The surface covered by the binder was a long, mostly helical stretch of a MarR family transcriptional regulator from Methanosarcina, where exposed aliphatic and aromatic side chains lay among charged and polar ones. The binder was a 66-residue minibinder built from two helices.

The target sequence was: MLQLIAKNEGIIQRDLAKKMDMRPSSMTEALGRLEQLNLILRKRDEKDQRSMHIYLTDKGREIVEDTVRSEEEFMKKFTDIVFREISEEEIEKMLAITSKLCKSLDTLDLKEPKDCSEECCQ

The starting binder sequence was: PSFEEEFLEQVGEFASERLEEYVIENLENGDENYLEKAREELEENYAAEIGLEGLRELIEALAAAQ

A model of the two together, with the target as the first chain:
């Protein structure tokens, strides 16, 4: 959320909710948490419109920069470990095995009500 | 596109989301080492769960594209 705000400072809260595929009430709650941490500012659009513009504070911007850097370090470390310890052929075999498991589970899970136990189905 | 590239992209997106969430939680708890703790939490919880979820989503996306 914060990274998306950093790329789109001044975004309307409604549009941010759309970009994140979130309900308005869930977006309001999430932004409330960030506002309590002094990571964002909300400014009402001009008039009586319910539109709120979302901005980062200086602290919010610093947190985003630190988080992005830490993410890049994690991804480099993750890549080095995976491709040093596991060959591309082993990854392909693992994907093939997982595919067989998903197909078997789908056969069983196709009869369940709307509540899948996991987000394995679209 | 190689499975490797798509796999790393899915892991990267999920890592970004989870890391930010851990950072926010640690800030709410008043932890000065919020970033380092978040990275450790990601490493401890992430390697097994995210690898399997990323693979599952990639397989489903490839199946749907046929």
């Amino acid at each position: 959320m914060l990274q998306l705000i950093a790329k789109n400072e001044g975004i309307i809260q409604r549009d941010l909710a759309k970009k994140m595929d979130m309900r308005p009430s869930s977006m309001t709650e999430a932004l409330g948490r960030l506002e309590q941490l002094n990571l964002i500012l909300r400014k009402r659009d001009e008039k009586d419109q319910r539109s709120m513009h979302i901005y980062l504070t200086d602290k919010g911007r610093e947190i985003v920069e630190d988080t992005v850097r830490s993410e890049e370090e994690f991804m480099k470390k993750f890549t080095d470990i995976v491709f040093r310890e596991i060959s591309e052929e082993e990854i392909e075999k693992m994907l093939a095995i997982t595919s067989k498991l998903c197909k078997s589970l789908d056969t069983l899970d196709l009869k369940e009500p709307k509540d899948c136990s996991e987000e394995c189905c679209q | 596109p190689s499975f490797e590239e798509e796999f790393l992209e899915q892991v990267g997106e999920f890592a970004s989301e989870r890391l930010e969430e851990y950072v926010i939680e640690n800030l709410e708890n008043g932890d000065e080492n919020y970033l380092e703790k978040a990275r450790e939490e990601l490493e401890e919880n992430y390697a097994a769960e995210i690898g399997l979820e990323g693979l599952r989503e990639l397989i489903e996306a490839l199946a749907a594209a046929q």

All structures and effects on binding described here came from computer models of the interface, and none was measured. Each candidate carried one or more swaps in the binder and was compared with the incumbent, the best design up to that point.

The first candidate, p.Phe7Leu, changed a residue in the binder's first helix that rested against target Phe78. The swap was predicted to be neutral. Leucine reached the same ring, while binder Phe3 picked up target Ile91 and binder Val11 picked up target Phe74. An aliphatic side chain apparently served here about as well as an aromatic one. A tie did not displace the incumbent, so Phe7 stayed.

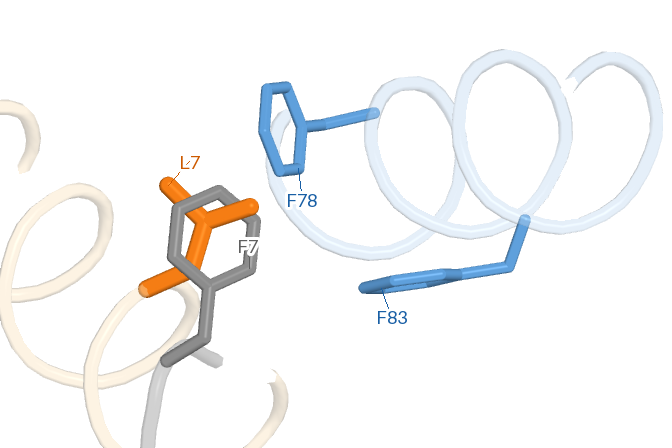
The p.Phe7Leu swap beside target Phe78 and Phe83, with the old side chain in gray, the new one in orange and target residues in blue. Dashes in these pictures mark polar contacts in a single prediction; the description keeps to bonds found in a majority of the models.

In p.Leu19Asn/p.Tyr34Glu, one residue changed in each helix. Binder Leu19 had lain across target Thr67, Ser70 and Glu71, and binder Tyr34 against target Ile63. Predicted binding was far weaker, and the pair was dropped. The model could no longer place the binder reliably. Both swaps traded a large packing surface for a smaller, more polar group, a plausible cause, although this candidate could not divide the blame between them.

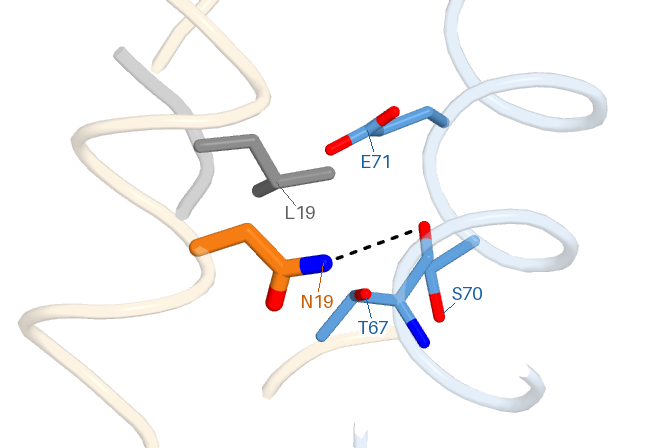
The p.Leu19Asn swap with target Thr67, Ser70 and Glu71.

Next, p.Leu55Ala shortened a side chain in the second helix that had touched target Leu95. The modelled interaction was essentially unchanged. Alanine only grazed target Met94, so the leucine's contact had probably contributed little. The starting design remained the incumbent.

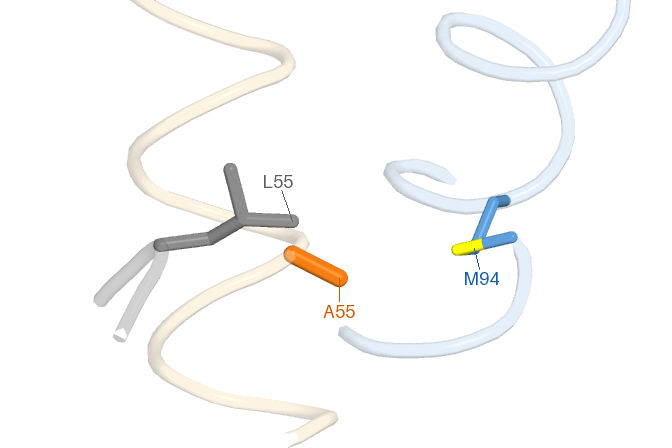
The p.Leu55Ala swap near target Met94.

Binder Leu27, near the end of the first helix, nestled against target Leu37 and Ile63 and was the site of p.Leu27Glu. This swap was predicted to be deleterious and was not kept. No dependable binding arrangement emerged. A carboxylate pressed against aliphatic side chains gives up water without gaining a polar partner, which likely made glutamate a poor fit for this patch.

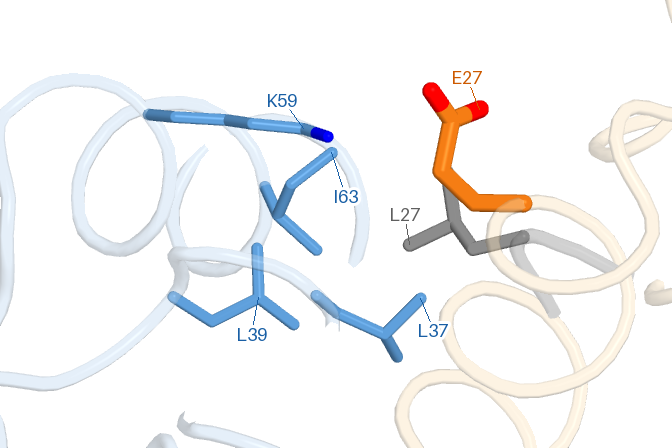
The p.Leu27Glu swap with target Leu37, Leu39, Lys59 and Ile63.

The swap p.Arg56Lys exchanged one positive side chain for another at a second-helix position with no lasting contact to the target. Predicted binding stayed about level. The binder shifted on the target, but lysine found no regular partner either, and arginine was retained.

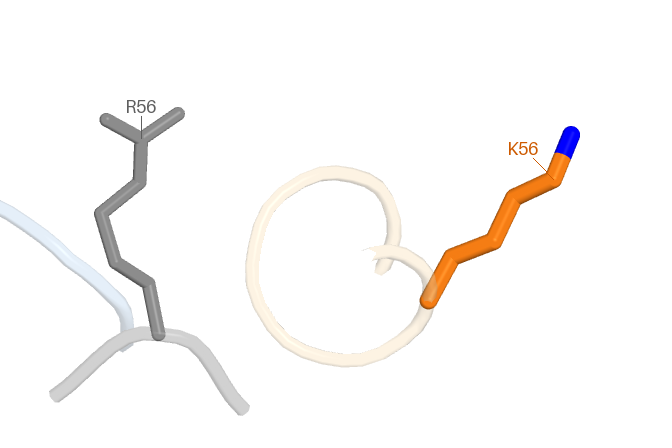
The p.Arg56Lys swap, with no target residue near enough to be drawn.

With p.Arg39Phe, an aromatic ring replaced a second-helix arginine that sat close to the like charge of target Lys77. The change was expected neither to help nor to hurt. Phenylalanine settled against target Ser70, Glu73 and Phe74. Removing a repulsion and adding packing might have seemed a sure gain, but the cost of covering polar groups with a ring may have offset it. The incumbent stood.

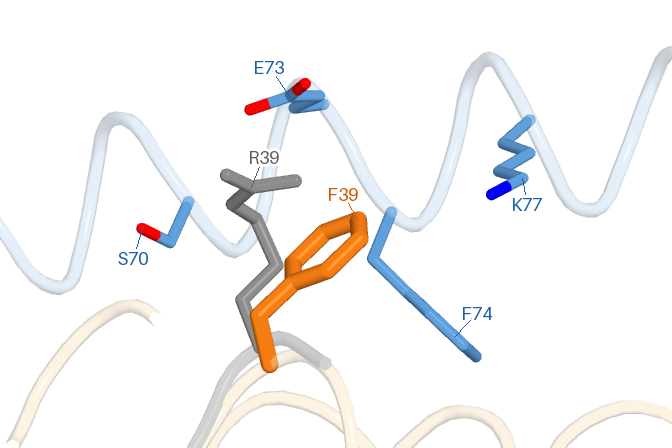
The p.Arg39Phe swap among target Ser70, Glu73, Phe74 and Lys77.

The candidate p.Arg56Glu reversed the charge of binder Arg56, which had no consistent partner on the target. It was predicted to be neutral and was set aside. Glutamate also stayed out of the interface, although binder Phe3 lost touch with target Leu95. Tolerance of both lysine and glutamate suggested that the target was largely indifferent to the charge at this position.

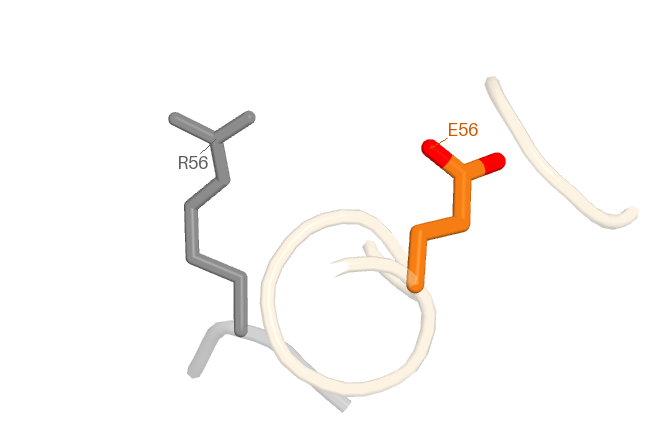
The p.Arg56Glu swap, with no target residue within drawing range.

Two glutamates of the first helix changed in p.Glu4Lys/p.Glu17Val. Binder Glu4 had leaned on target Phe83 while lying near the negative charge of target Glu88, whereas binder Glu17 had no persistent contact. Predicted binding was stronger, and this candidate became the incumbent. Lys4 kept the contact with Phe83, and Val17 remained clear of the target. Nearby, binder Phe3, Phe7 and Leu8 gained contacts with target Ile91, Phe83 and Thr79, respectively. Relief of the repulsion from Glu88 could have let this end of the helix settle more closely, but neither swap was tested alone, so the credit belonged to the pair.

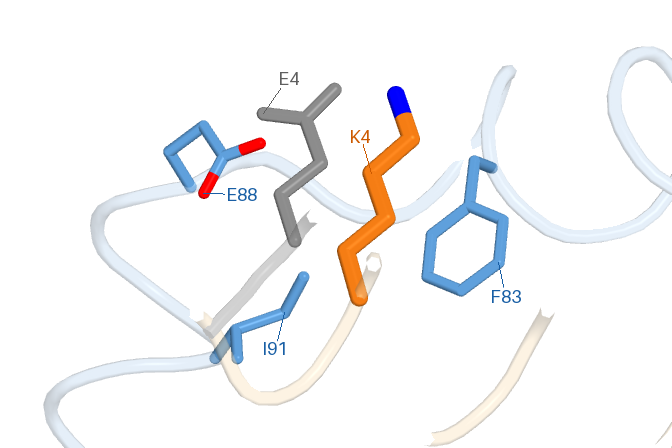
The p.Glu4Lys swap with target Phe83, Glu88 and Ile91.

In the second helix, p.Glu43Gln altered a residue that both lay against target Phe74 and formed a salt bridge with target Lys77. The modelled interaction got weaker, so Glu43 was kept. Glutamine made no salt bridge and only brushed Phe74. Because the two side chains are nearly the same size, the comparison pointed to the charge, whose attraction to Lys77 may also have held the side chain against the ring.

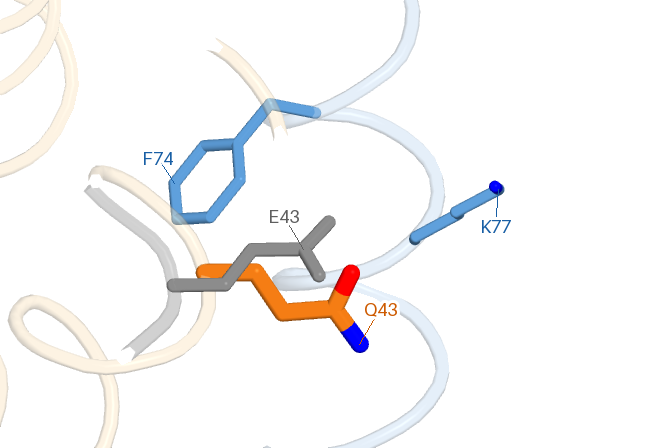
The p.Glu43Gln swap beside target Phe74 and Lys77.

The swap p.Lys4Arg revisited the newly introduced lysine, which rested on target Phe83. It made no clear difference to predicted binding. Arginine preserved that contact and formed a salt bridge with target Glu88, showing that an extra interaction in a model need not bring a gain. Either long, positive side chain seemed to suit the site, and lysine stayed.

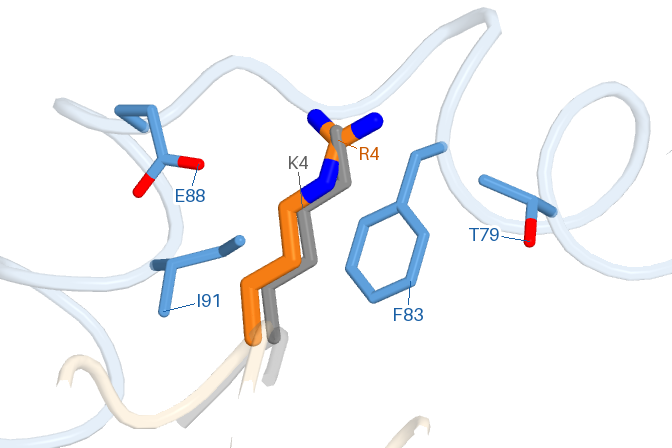
The p.Lys4Arg swap with target Thr79, Phe83, Glu88 and Ile91.

The candidate p.Val11Met/p.Glu20Met put two methionines into the first helix. Binder Val11 had fitted against target Met75 and Phe78. Binder Glu20 had hydrogen-bonded to the backbone of target Met1, Leu2 and Gln3, while also lying against Met1 and Leu2. Together the swaps were expected to hurt, and they were discarded. Met11 touched Phe78 but not Met75, and Met20 lay against target Leu2, Gln3 and Thr67 without the hydrogen bonds. Binder Leu8 also lost target Phe78, and binder Leu35 lost target Ser70. The missing hydrogen bonds, a poorer fit at position 11, or both could have been responsible.

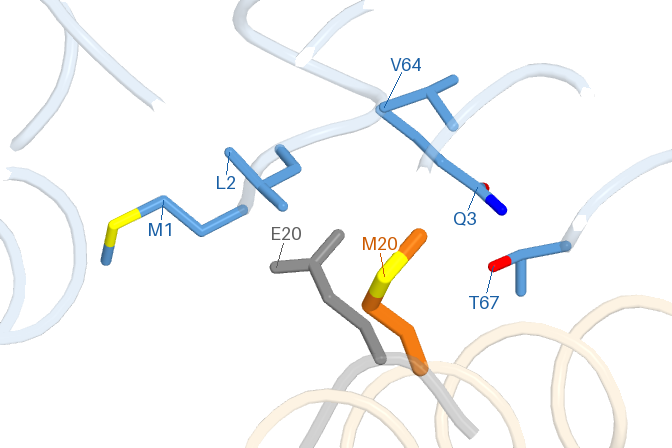
The p.Glu20Met swap with target Met1, Leu2, Gln3, Val64 and Thr67.

On its own, p.Glu20Lys reversed the charge of the same glutamate that bonded to the backbone of target residues 1 to 3. Predicted binding was much weaker, and Glu20 remained. The complex had no trustworthy arrangement in the model. The start of a helix exposes backbone NH groups and a partial positive charge, which a carboxylate complements well. Methionine would largely forfeit that match, and lysine would probably add repulsion, a reading consistent with both candidates.

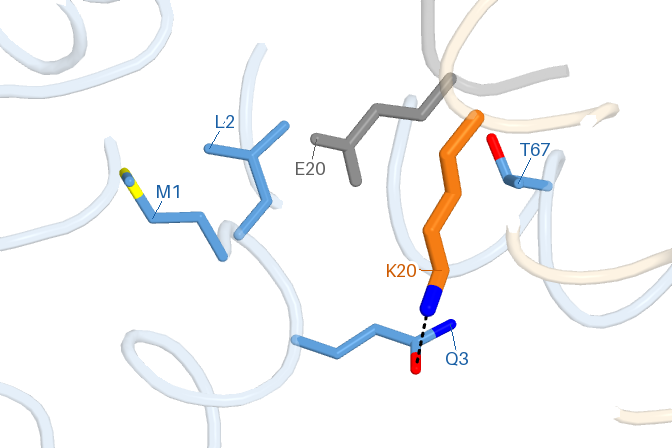
The p.Glu20Lys swap near target Met1, Leu2, Gln3 and Thr67.

With p.Tyr34Met, a flexible hydrophobic chain replaced the binder ring that rested on target Ile63. The swap was predicted to be strongly deleterious and went no further. Once again the binder could not be positioned with confidence. Hydrophobic character alone was evidently insufficient, and the failure of methionine suggested a need for the broad, rigid ring. Loss of that ring might also have been enough to account for the earlier result with p.Leu19Asn/p.Tyr34Glu, leaving the importance of Leu19 unsettled.

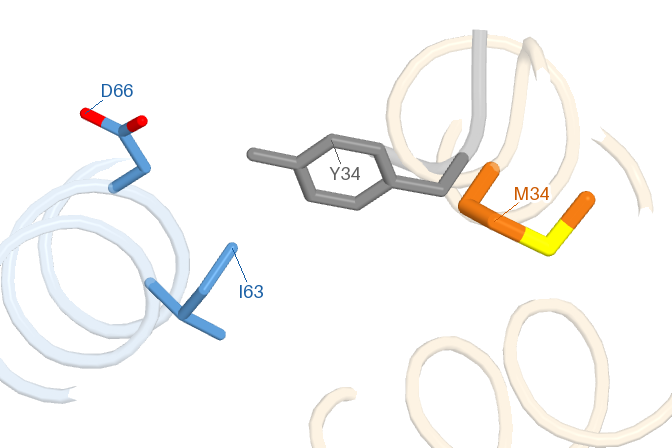
The p.Tyr34Met swap with target Ile63 and Asp66.

At the binder's amino terminus, p.Pro1Ser changed a loop residue that had no regular contact with the target. The modelled interaction got stronger, and the swap joined p.Glu4Lys/p.Glu17Val in a new incumbent. Serine made no steady contact either. In the second helix, binder Ala47 came against target Phe74, while binder Tyr46 withdrew from target Phe74 and Phe78. These distant changes did not explain the gain, which may have been an indirect effect on how the helices sat.

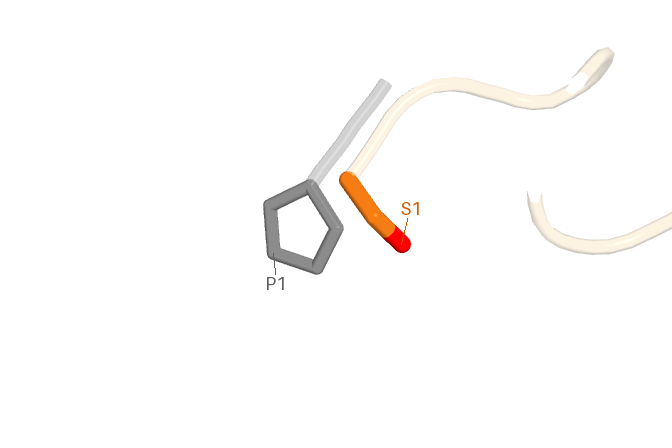
The p.Pro1Ser swap, with no target residue close enough to appear.

In this incumbent, binder Lys4 lay on target Phe83 and also formed a salt bridge with target Glu88, and p.Lys4Leu made it purely hydrophobic. The swap was expected to hurt, so lysine was retained. Leucine touched both target residues but could not pair with the charge. Binder Phe3 lost target Ile91, and binder Leu8 lost target Thr79 and Phe83. Contacts gained by binder Tyr46 with target Phe74 and Phe78, and by binder Leu58 with target Met94, did not compensate. Taken with the glutamate and arginine versions, this suggested that the site preferred a hydrocarbon stem for Phe83 ending in a positive group near Glu88.

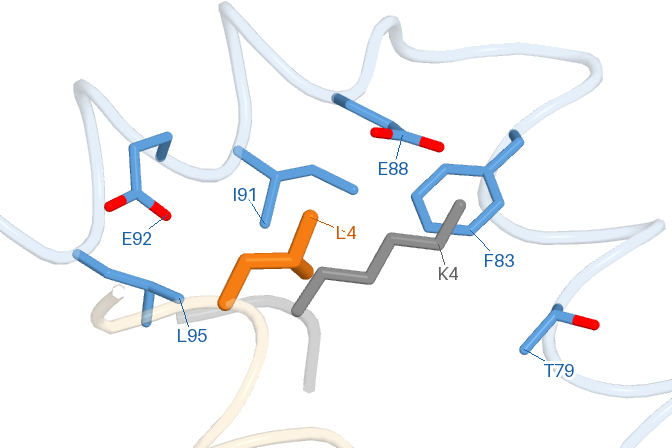
The p.Lys4Leu swap with target Thr79, Phe83, Glu88, Ile91, Glu92 and Leu95.

The swap p.Asn45Lys added a positive charge at a second-helix position that did not consistently touch the target. Predicted binding was weaker, and the incumbent was unchanged. Lysine found no partner, and the contact between binder Ala47 and target Phe74 disappeared. A small rearrangement of the helix was possible, but the contacts offered no firm explanation.

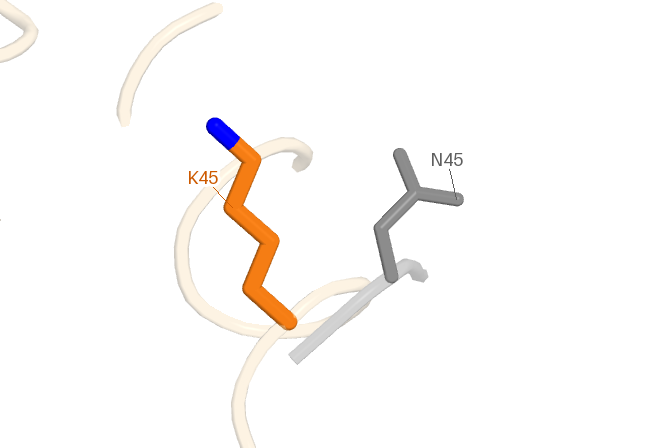
The p.Asn45Lys swap, with no target residue near enough to be shown.

The candidate p.Arg39Asp/p.Ile59Leu changed two residues of the second helix. By then binder Arg39 formed a salt bridge with target Glu73, and binder Ile59 had no stable contact. The pair was predicted to be deleterious and was not adopted. Asp39 hydrogen-bonded to target Ser70, Leu59 reached target Met94, and binder Tyr46 regained target Phe74. However, binder Ser16 lost its hydrogen bond to target Glu71, and binder Leu8 and Leu35 parted from target Thr79 and Ser70, respectively. Replacing the partner of Glu73 with a like charge was a plausible cause, although the swap at position 59 could also have contributed.

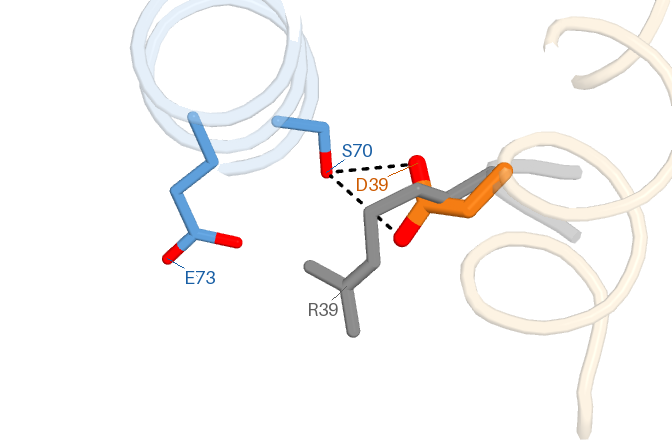
The p.Arg39Asp swap of p.Arg39Asp/p.Ile59Leu beside target Ser70 and Glu73.

In p.Arg39Asp/p.Asn45Lys, the same replacement of the arginine paired with target Glu73 accompanied the swap at binder Asn45, which lay outside the interface. The modelled interaction became far weaker, and the incumbent held. Asp39 again bonded to target Ser70, binder Leu35 again lost that serine, and Lys45 remained without a partner. The drop exceeded that of p.Asn45Lys alone, implicating aspartate, at least in this combination. Since phenylalanine had been tolerated in the starting design, the likelier problem was a short, negative side chain near Glu73, more than the absence of arginine itself.

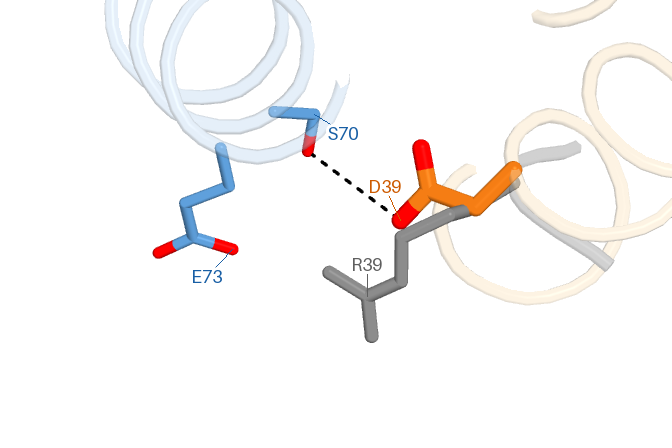
The p.Arg39Asp swap of p.Arg39Asp/p.Asn45Lys beside target Ser70 and Glu73.

Near the end of the second helix, p.Leu62Met replaced a leucine that only skimmed target Leu95. The swap was predicted to be beneficial, and the candidate became the incumbent. Methionine made fuller contact with Leu95 and also reached target Thr98. Its longer, unbranched side chain probably spanned a gap that leucine had left open.

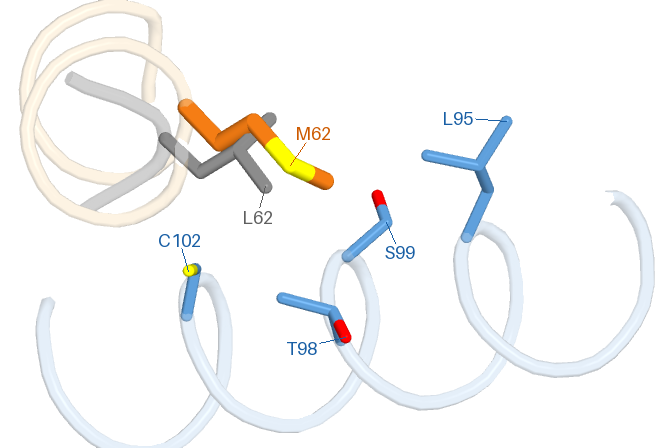
The p.Leu62Met swap with target Leu95, Thr98, Ser99 and Cys102.

The best design overall was therefore p.Pro1Ser/p.Glu4Lys/p.Glu17Val/p.Leu62Met. Its interface was modelled with confidence, and its predicted binding was far stronger than that of the starting design.

The final binder sequence was: SSFKEEFLEQVGEFASVRLEEYVIENLENGDENYLEKAREELEENYAAEIGLEGLRELIEAMAAAQ

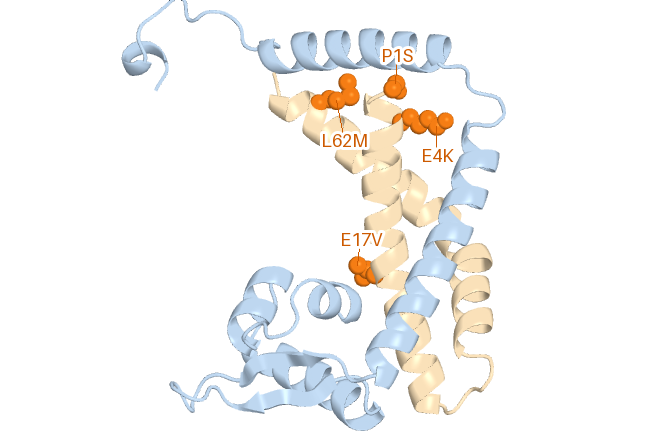
The whole final complex, with the target in pale blue, the binder in pale orange and the side chains that differ from the start as orange spheres.

The predictions favored a binder that laid hydrophobic side chains along the target's helices. Binder Phe3, Phe7, Leu8 and Val11 covered the region spanning target Met75, Phe78, Phe83, Ile91 and Leu95, with leucine an acceptable substitute at position 7. Binder Ala15, Leu42, Ala47 and Ile50 surrounded target Phe74, though they were not tested individually. At the patch formed by target Leu37 and Ile63, the models preferred a nonpolar leucine at position 27 and the tyrosine ring at position 34. Against target Leu95 and Thr98, they preferred the reach of methionine at position 62.

Around this packing, the predictions favored well-placed charges: glutamate at binder position 20 for the backbone of target residues 1 to 3, glutamate at 43 for target Lys77, and lysine or arginine at 4 near target Glu88. Position 39, beside target Glu73, accepted arginine or phenylalanine, while position 55 tolerated alanine and position 56 either charge. Away from the interface, serine was preferred to proline at position 1 and asparagine to lysine at 45, for unclear reasons. The changes to avoid, as far as the models showed, were a positive charge at position 20, loss of the ring at 34, a carboxylate at 27 or 39, and removal of the charge at 4 or 43.